# Interface edits in a minibinder against the ribonuclease P protein

The target was the ribonuclease P protein component from *Corynebacterium glutamicum*.

Target sequence: MLPAQHKLNSSMQFRTVMRKGRRAGSKTVVVHLWDSAESLDGTEKQGEVASFGGPRFGLVVSKAVGNAVVRHRTSRRLRHICASIVEKSPELLSPTHHVVIRALAGAGNAPSAELERDIRYGLGKTSRVRTNK

Starting binder sequence: SEKKIIKEIIKLSKELAEANDNADEKKYLETLKKLMKKLDELEKYPGAKKKISALVFDLMSMLNGGKPPHKFNLQ

Folding the sequences together gives this model.
């Protein structure tokens, strides 16, 4: 049992989200999203394998957010908000989405309603296929 | 060389984490592009996959104040 073995796919998924994903910034967070279904279009690299087990989330909560206590609390609040969004608004996400939520400095002191607003905005901006006009 | 590429990845990872800590989004994005290119260069070396995974895990820790990132699947 090795932590590195369990984390190996997660690290490569993080790399792919940051390398290929769409990004939408707002006041309290930046949302990075990659739709792993895109790997089915005939381009396959390590870490780009499609997953269908439900949307996957990672968090980046840096020292800019605050001390360790503030960062832990912010991480918990973000996880709960993401879980609530998946339950209550599944139309914003798909089982193939890989998402990284990157908290900005103001996230540590933001009301939960503000964090949720910004996450929902970012998910909407990054999850849609752009129509060509 | 492989070792030079790894040293540069470590340097860029520290720069990325610093830019993120300073809320310098422009520097963050510039550094991220460079880092991703260097990871692509390392991937060309035999046996690099395990090293890349370890380097990216360390990056995630740097971005999270030195702690391993929490991951969850909501399905």
């Amino acid at each position: 049992m090795l932590p590195a073995q369990h984390k190996l796919n997660s690290s490569m998924q993080f790399r792919t989200v940051m390398r290929k994903g769409r990004r939408a910034g707002s006041k309290t967070v930046v949302v990075h999203l990659w739709d792993s279904a895109e790997s089915l279009d005939g381009t396959e690299k390590q870490g780009e394998v499609a997953s269908f087990g439900g949307p996957r989330f990672g968090l980046v909560v840096s020292k800019a957010v605050g001390n360790a206590v503030v960062r832990h609390r912010t991480s918990r609040r973000l996880r709960h908000i993401c879980a609530s969004i998946v339950e209550k608004s599944p139309e914003l996400l798909s089982p193939t989405h890989h998402v990284v939520i990157r908290a900005l400095a103001g996230a540590g002191n933001a009301p939960s309603a503000e964090l949720e607003r910004d996450i929902r905005y970012g998910l909407g901006k990054t999850s849609r296929v752009r129509t060509n006009k | 060389s492989e070792k030079k590429i790894i040293k540069e990845i470590i340097k860029l990872s520290k720069e990325l984490a610093e830019a993120n800590d300073n809320a310098d989004e422009k520097k963050y994005l510039e550094t991220l592009k460079k880092l991703m290119k260097k990871l692509d260069e390392l991937e060309k070396y035999p046996g690099a996959k395990k090293k890349i995974s370890a380097l990216v895990f360390d990056l995630m820790s740097m971005l999270n104040g030195g702690k391993p990132p929490h991951k969850f699947n909501l399905q």

All structures and binding outcomes described here were computational predictions, not measurements.

## Step 1

The edits p.Asp40Tyr and p.Leu63Trp were predicted to destabilize the complex severely, so the starting design remained the template, the best design so far. In helix 2, Asp40 had formed salt bridges with target Arg15 and Arg19, which neutral tyrosine could not replace. In helix 3, Leu63 had rested on target Phe14, whereas the larger tryptophan also reached neighboring residues in an altered binding orientation. Either edit could have been responsible.

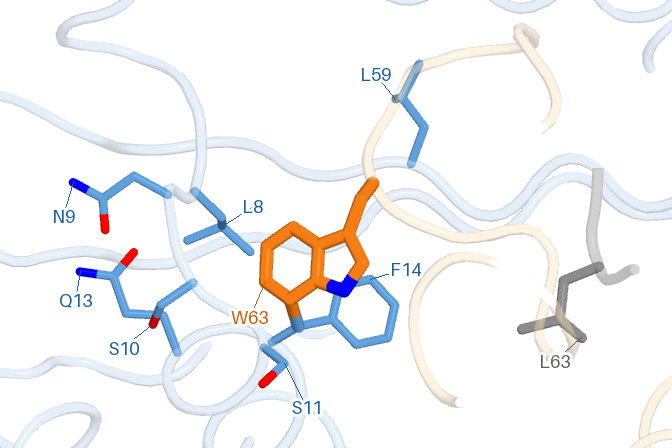
The p.Leu63Trp site, with the old binder overlaid on the new pose, the old side chain gray, the new one orange, and target residues including Leu8, Ser11 and Phe14 blue. Each close-up shows one of several predicted models, with close polar atoms joined by dashes; only those that persist from model to model count as bonds in the text.

## Step 2

Together, p.Leu29Gln, p.Met60Arg and p.Lys67Glu were expected to enhance affinity slightly and were carried forward. Gln29 in helix 2 kept the contact with target Arg23. Arg60 in helix 3 still lay against target Ser11 and Phe14 and added a hydrogen bond to the serine. In the following loop, Glu67 retained a hydrogen bond to target His72, and its negative charge allowed a salt bridge with target Arg71. No single edit could be credited.

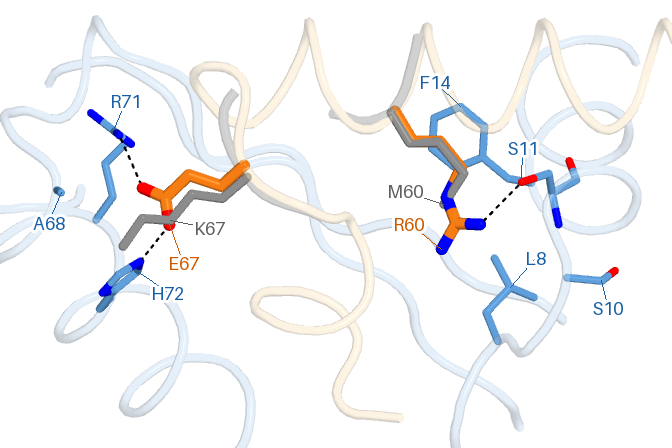
The p.Met60Arg and p.Lys67Glu sites with target Ser11, Phe14, Arg71 and His72.

## Step 3

A variant carrying p.Asn64Leu, p.Asn73Leu and p.Gln75Ala was a far poorer predicted binder and could not be placed reliably on the target. Asn64 in helix 3 had hydrogen-bonded to the backbone of target Val61, which a leucine side chain cannot do. The other two residues had only grazed the target, making position 64 the likeliest cause.

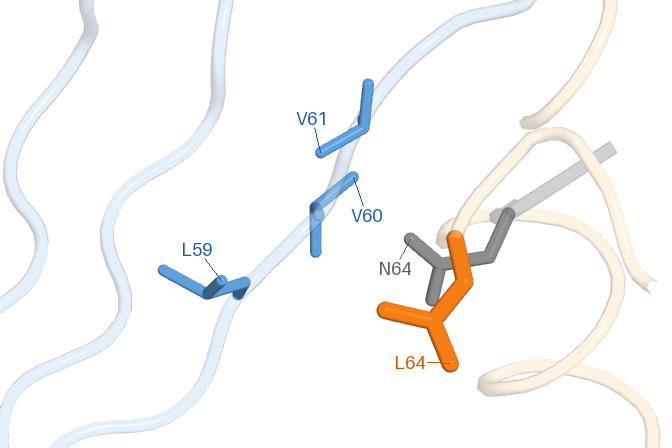
The p.Asn64Leu site with target Leu59, Val60 and Val61.

## Step 4

With p.Asp40Trp and p.Leu63Ile, the design was predicted to bind far worse, and its position became uncertain. Tryptophan removed the charge that had paired with target Arg15 and Arg19, while isoleucine altered the branching of a side chain lying against target Phe14 and Val60. The first change was chemically more drastic, but their effects were not separated.

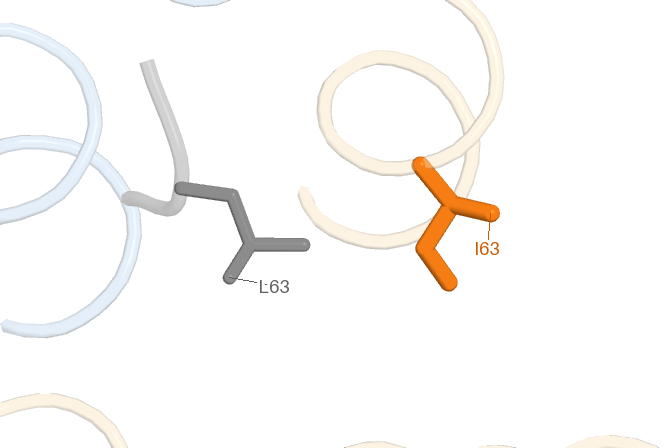
The p.Leu63Ile site, with the old binder overlaid on the new pose and no target residue near enough to draw.

## Step 5

The combination of p.Tyr28Asp, p.Ile52Trp and p.Leu59Met was expected to reduce affinity sharply. No dependable binding mode emerged. In the template, Tyr28 of helix 2 had leaned on target Arg102, Ile52 of helix 3 had fitted against target Met12 and Arg15, and binder Leu59 had only skimmed target Phe14. Lost packing at 28 or crowding at 52 may have contributed.

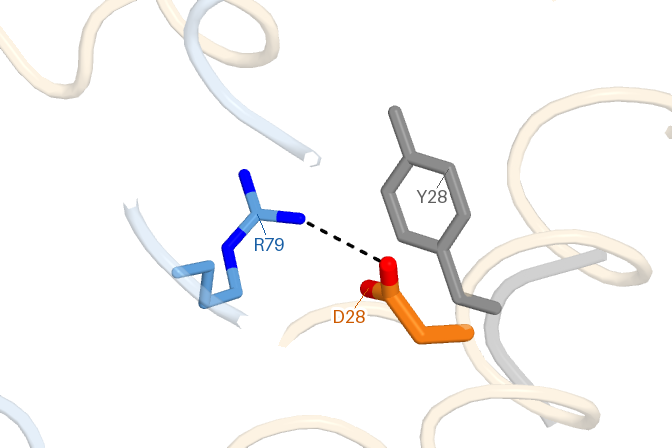
The p.Tyr28Asp site with target Arg79, the old binder overlaid on the new pose.

## Step 6

Introducing p.Lys4Glu, p.Leu32Thr and p.Pro69Lys gave a better predicted binder, which became the template. Positions 4 (helix 1) and 69 (loop) had no persistent target contact before or after, and position 32 (helix 2) stayed in marginal contact with target Met18. Binder Arg60 shifted its hydrogen bond from target Ser11 to the backbone of target Leu8, and binder Glu67 lost its salt bridge. These contacts did not explain the gain.

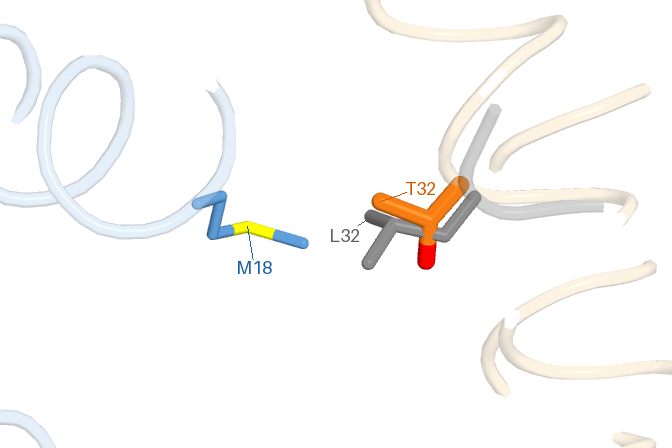
The p.Leu32Thr site with target Met18.

## Step 7

Predicted affinity was essentially unchanged by p.Gln29Tyr and p.Met36Glu, and the template was retained. Tyr29 exchanged a hydrogen bond to target Arg23 for one to target Arg102. In helix 2, Met36 had covered target Met18 and Arg19, whereas glutamate formed salt bridges with target Arg15 and Arg19. Packing lost here and elsewhere may have offset the new charge pairs.

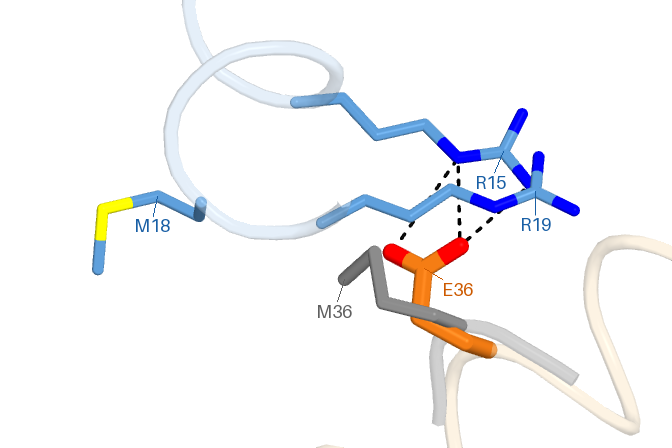
The p.Met36Glu site with target Arg15, Met18 and Arg19.

## Step 8

The edits p.Leu39Glu, p.Lys49Val and p.Asn64Val were predicted to destabilize the complex greatly, leaving its geometry unresolved. Binder Leu39 and Lys49 had contacted target Arg15 and Gln46, respectively. Valine could not reproduce the hydrogen bonds from Asn64 to the backbone of target Leu59 and Val61, a plausible contributor to the decline.

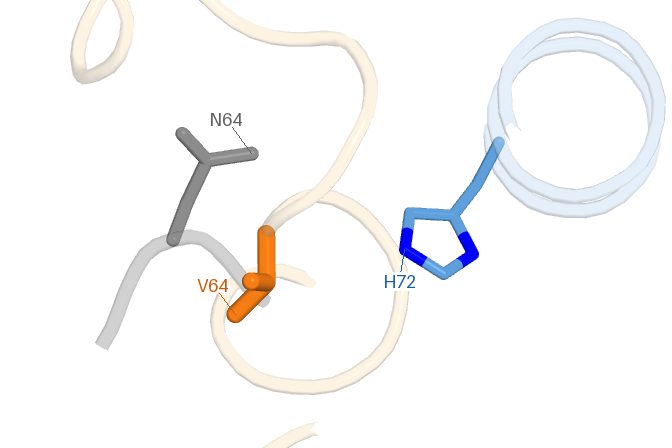
The p.Asn64Val site with target His72, the old binder overlaid on the new pose.

## Step 9

The variant with p.Glu43Ala and p.Arg60Tyr was predicted to bind about as well as the template and was not adopted. Alanine in helix 2 gave up a salt bridge with target Arg15. Tyr60 kept the contact with target Phe14, extended onto target Leu59 and Val60, and hydrogen-bonded to the target backbone at Leu59 instead of Leu8. The edits may have canceled out, or both may have mattered little.

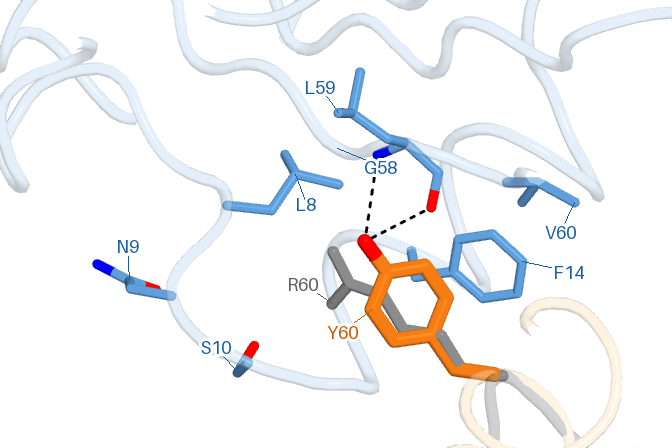
The p.Arg60Tyr site with target Leu8, Phe14, Leu59 and Val60.

## Step 10

Pairing p.Tyr28Phe with p.Asp40Asn left expected affinity about level, so the template stood. Phe28 remained against target Arg102 and also reached target Met18. Asn40 replaced the salt bridges with a hydrogen bond to target Arg15, suggesting that a small, neutral polar residue could suffice there, at least alongside Phe28.

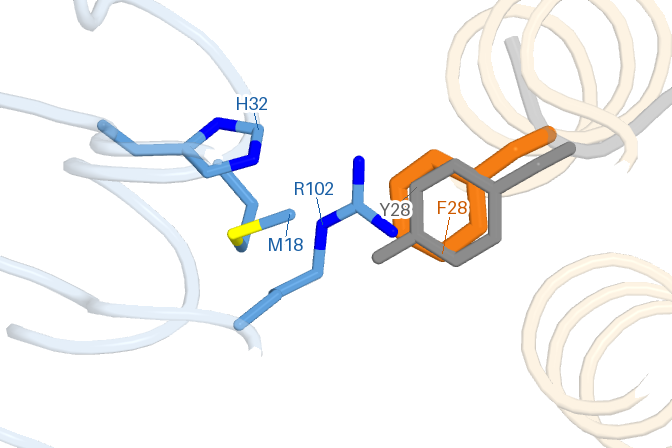
The p.Tyr28Phe site with target Met18, His32 and Arg102.

## Step 11

Combining p.Asp21Trp, p.Gln29Asp and p.Ile52Met produced a much poorer predicted binder. In helix 1, Trp21 lay against target Ser62 and Lys63 but lacked aspartate's hydrogen bond to the latter's backbone. Asp29 formed a salt bridge with target Arg23, and Met52 kept isoleucine's partners. Binder Arg60 and Asn64 also lost bonds to the target backbone at Leu8 and Leu59, so disturbed backbone recognition may have outweighed the gains.

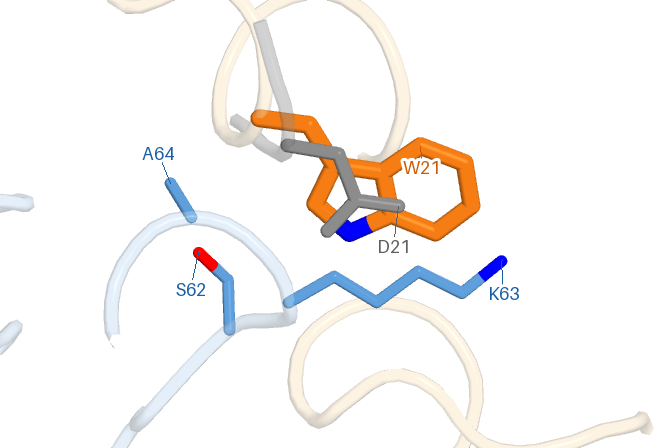
The p.Asp21Trp site with target Ser62, Lys63 and Ala64.

## Step 12

The edits p.Ala23Gly and p.Glu30Lys were predicted to stabilize the complex slightly and entered the template. Neither loop position 23 nor helix 2 position 30 engaged the target consistently, before or after. The contacts offered no explanation, although glycine might have eased the turn between helices.

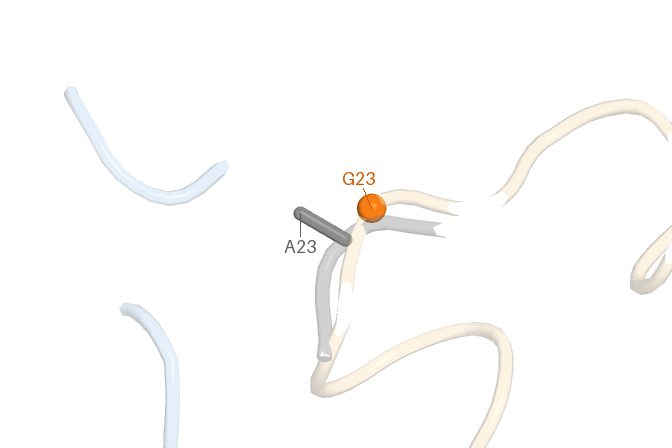
The p.Ala23Gly site, with no target residue near enough to draw.

## Step 13

With p.Met36Trp and p.Val56Asp, the design was predicted to bind worse. Trp36 kept methionine's partners and added target Arg15. In helix 3, Asp56 retained valine's contacts with target Ser11 and Arg15 and formed a salt bridge to that arginine. However, binder Leu39 lost its packing on target Arg15, and binder Asp40 and Glu43 lost their salt bridges to it, suggesting that the new residues displaced established partners.

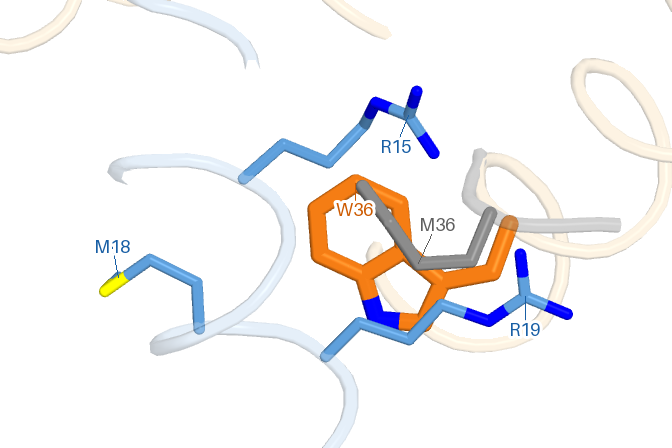
The p.Met36Trp site with target Arg15, Met18 and Arg19.

## Step 14

Little change in affinity was expected from p.Tyr28Val, p.Phe57Gln and p.Leu63Met, which were not kept. The shorter Val28 scarcely reached target Arg102, and position 57 in helix 3 remained peripheral. Met63 stayed on target Val60 but lost target Phe14. In this combination, a ring at 28 appeared dispensable.

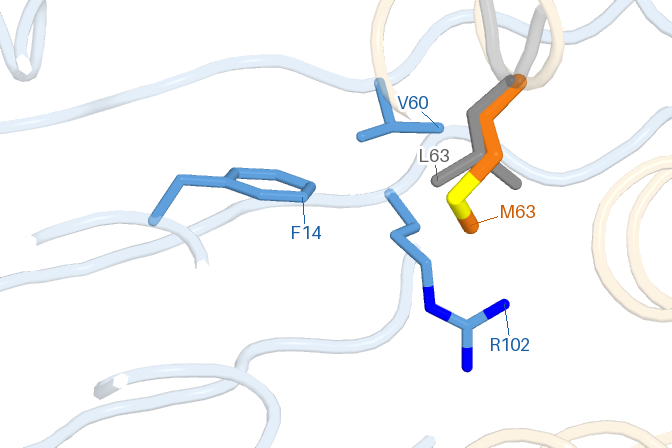
The p.Leu63Met site with target Phe14, Val60 and Arg102.

## Step 15

The pair p.Tyr28Phe and p.Asn64Tyr was expected to reduce affinity greatly. Phe28 made the same contacts as in step 10, where it was tolerated, which implicated position 64. Tyr64 reached target Arg71, His72 and Ser75 but lost the hydrogen bonds to the backbone of target Leu59 and Val61. Its new interactions apparently could not substitute for those of the short amide.

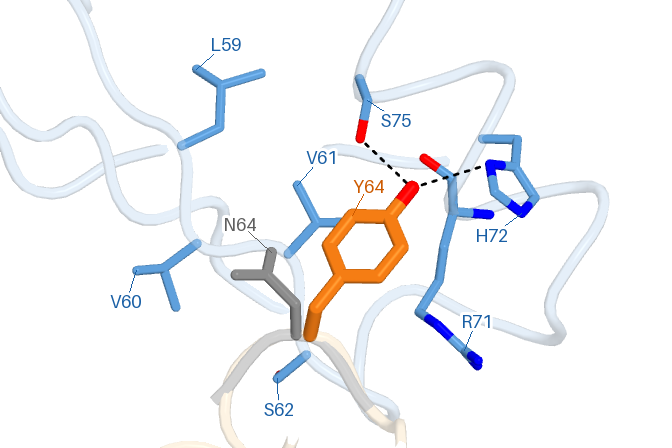
The p.Asn64Tyr site with target Leu59, Val61, Arg71, His72 and Ser75.

## Step 16

Applying p.Glu4Lys, p.Gln29Met and p.Thr32Leu gave a comparable predicted binder, and the template was unchanged. Met29 touched target Arg23 without glutamine's hydrogen bond. Leu32 settled against target Met18, while binder Met36 and Leu59 lost contact with it, suggesting that packing was merely redistributed.

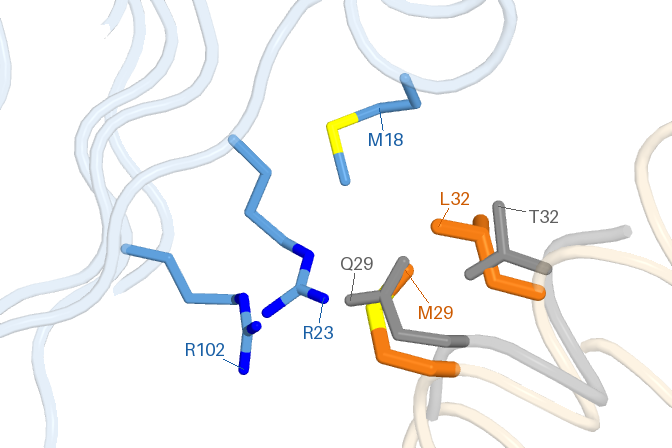
The p.Gln29Met and p.Thr32Leu sites with target Met18, Arg23 and Arg102.

## Step 17

Together, p.Asp40Trp and p.Ile52Trp were predicted to destabilize the complex severely. The binder had no trustworthy placement. Asp40 had paired with target Arg15 and Arg19, and Ile52 had rested on target Met12 and Arg15, so the bulky indole rings may have overcrowded this target helix.

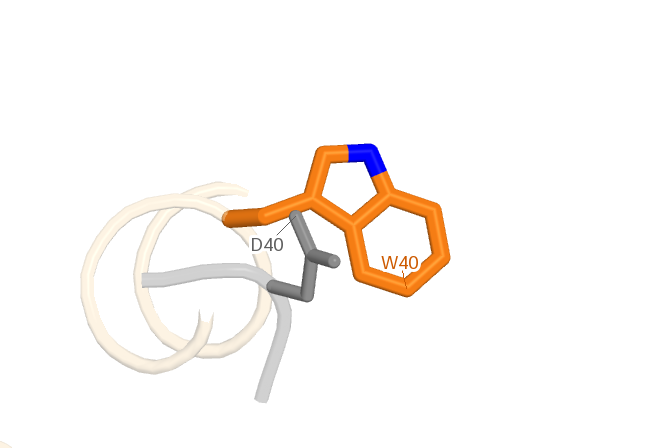
The p.Asp40Trp site, with the old binder overlaid on the new pose and no target residue within drawing range.

## Step 18

The design with p.Asn20Gln, p.Ser53Gln and p.Arg60Tyr was predicted to bind much like the template and did not replace it. In helix 1, the longer Gln20 kept a hydrogen bond to target Arg102 and added others to target Ser62 and the Ala103 backbone. Position 53 in helix 3, previously marginal, engaged target Ser11, Met12 and Gln46. Tyr60 behaved as in step 9. Packing lost at target Met18 may have balanced these additions.

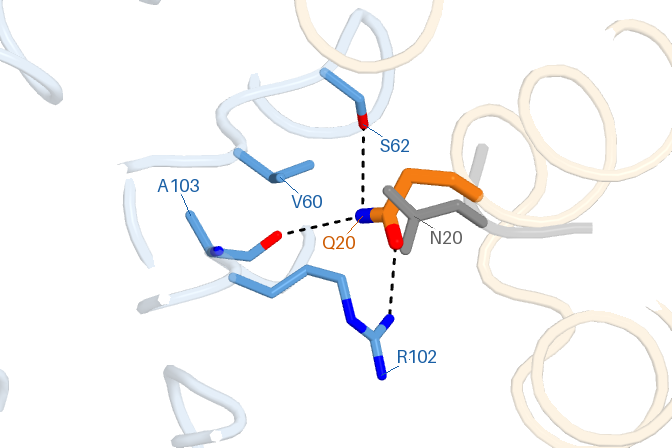
The p.Asn20Gln site with target Val60, Ser62, Arg102 and Ala103.

## Final design

The best design was the template from step 12, a far better predicted binder than the start. It carried p.Lys4Glu, p.Ala23Gly, p.Leu29Gln, p.Glu30Lys, p.Leu32Thr, p.Met60Arg, p.Lys67Glu and p.Pro69Lys.

Final binder sequence: SEKEIIKEIIKLSKELAEANDNGDEKKYQKTTKKLMKKLDELEKYPGAKKKISALVFDLRSMLNGGEPKHKFNLQ

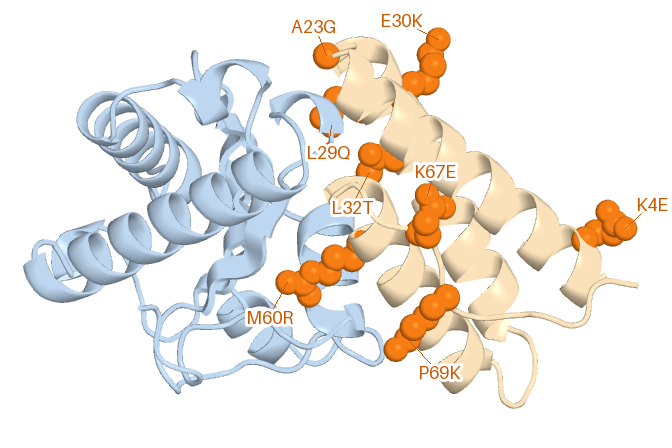
The final complex, with the target pale blue, the binder pale orange, and side chains differing from the start as orange spheres.

## What the predictions favored

The predictions favored preserving the original interface core, with gains coming from modest polar changes and edits away from the target. The clearest preference was for asparagine at binder position 64, bonded to the backbone of target Leu59 and Val61. Nearby, leucine or methionine suited position 63 against target Val60, and arginine or tyrosine suited position 60 against target Phe14.

Against the target helix bearing Arg15, Met18 and Arg19, the favored binder combined medium-sized hydrophobic residues (Met36, Leu39, Ile52, Val56 and Leu59) with acidic Asp40 and Glu43, although each charge proved dispensable in one combination. Binder Asn20, Glu25 and Tyr28 offered target Arg102 an amide, an acid and a packing surface. Position 29, facing target Arg23, accepted glutamine, methionine or tyrosine.

The predictions argued against replacing Asn64, introducing large aromatics at binder positions 21, 40, 52 or 63, and crowding target Arg15 with competing partners, though all of this evidence came from combined edits. Extra contacts alone did not reliably enhance predicted affinity.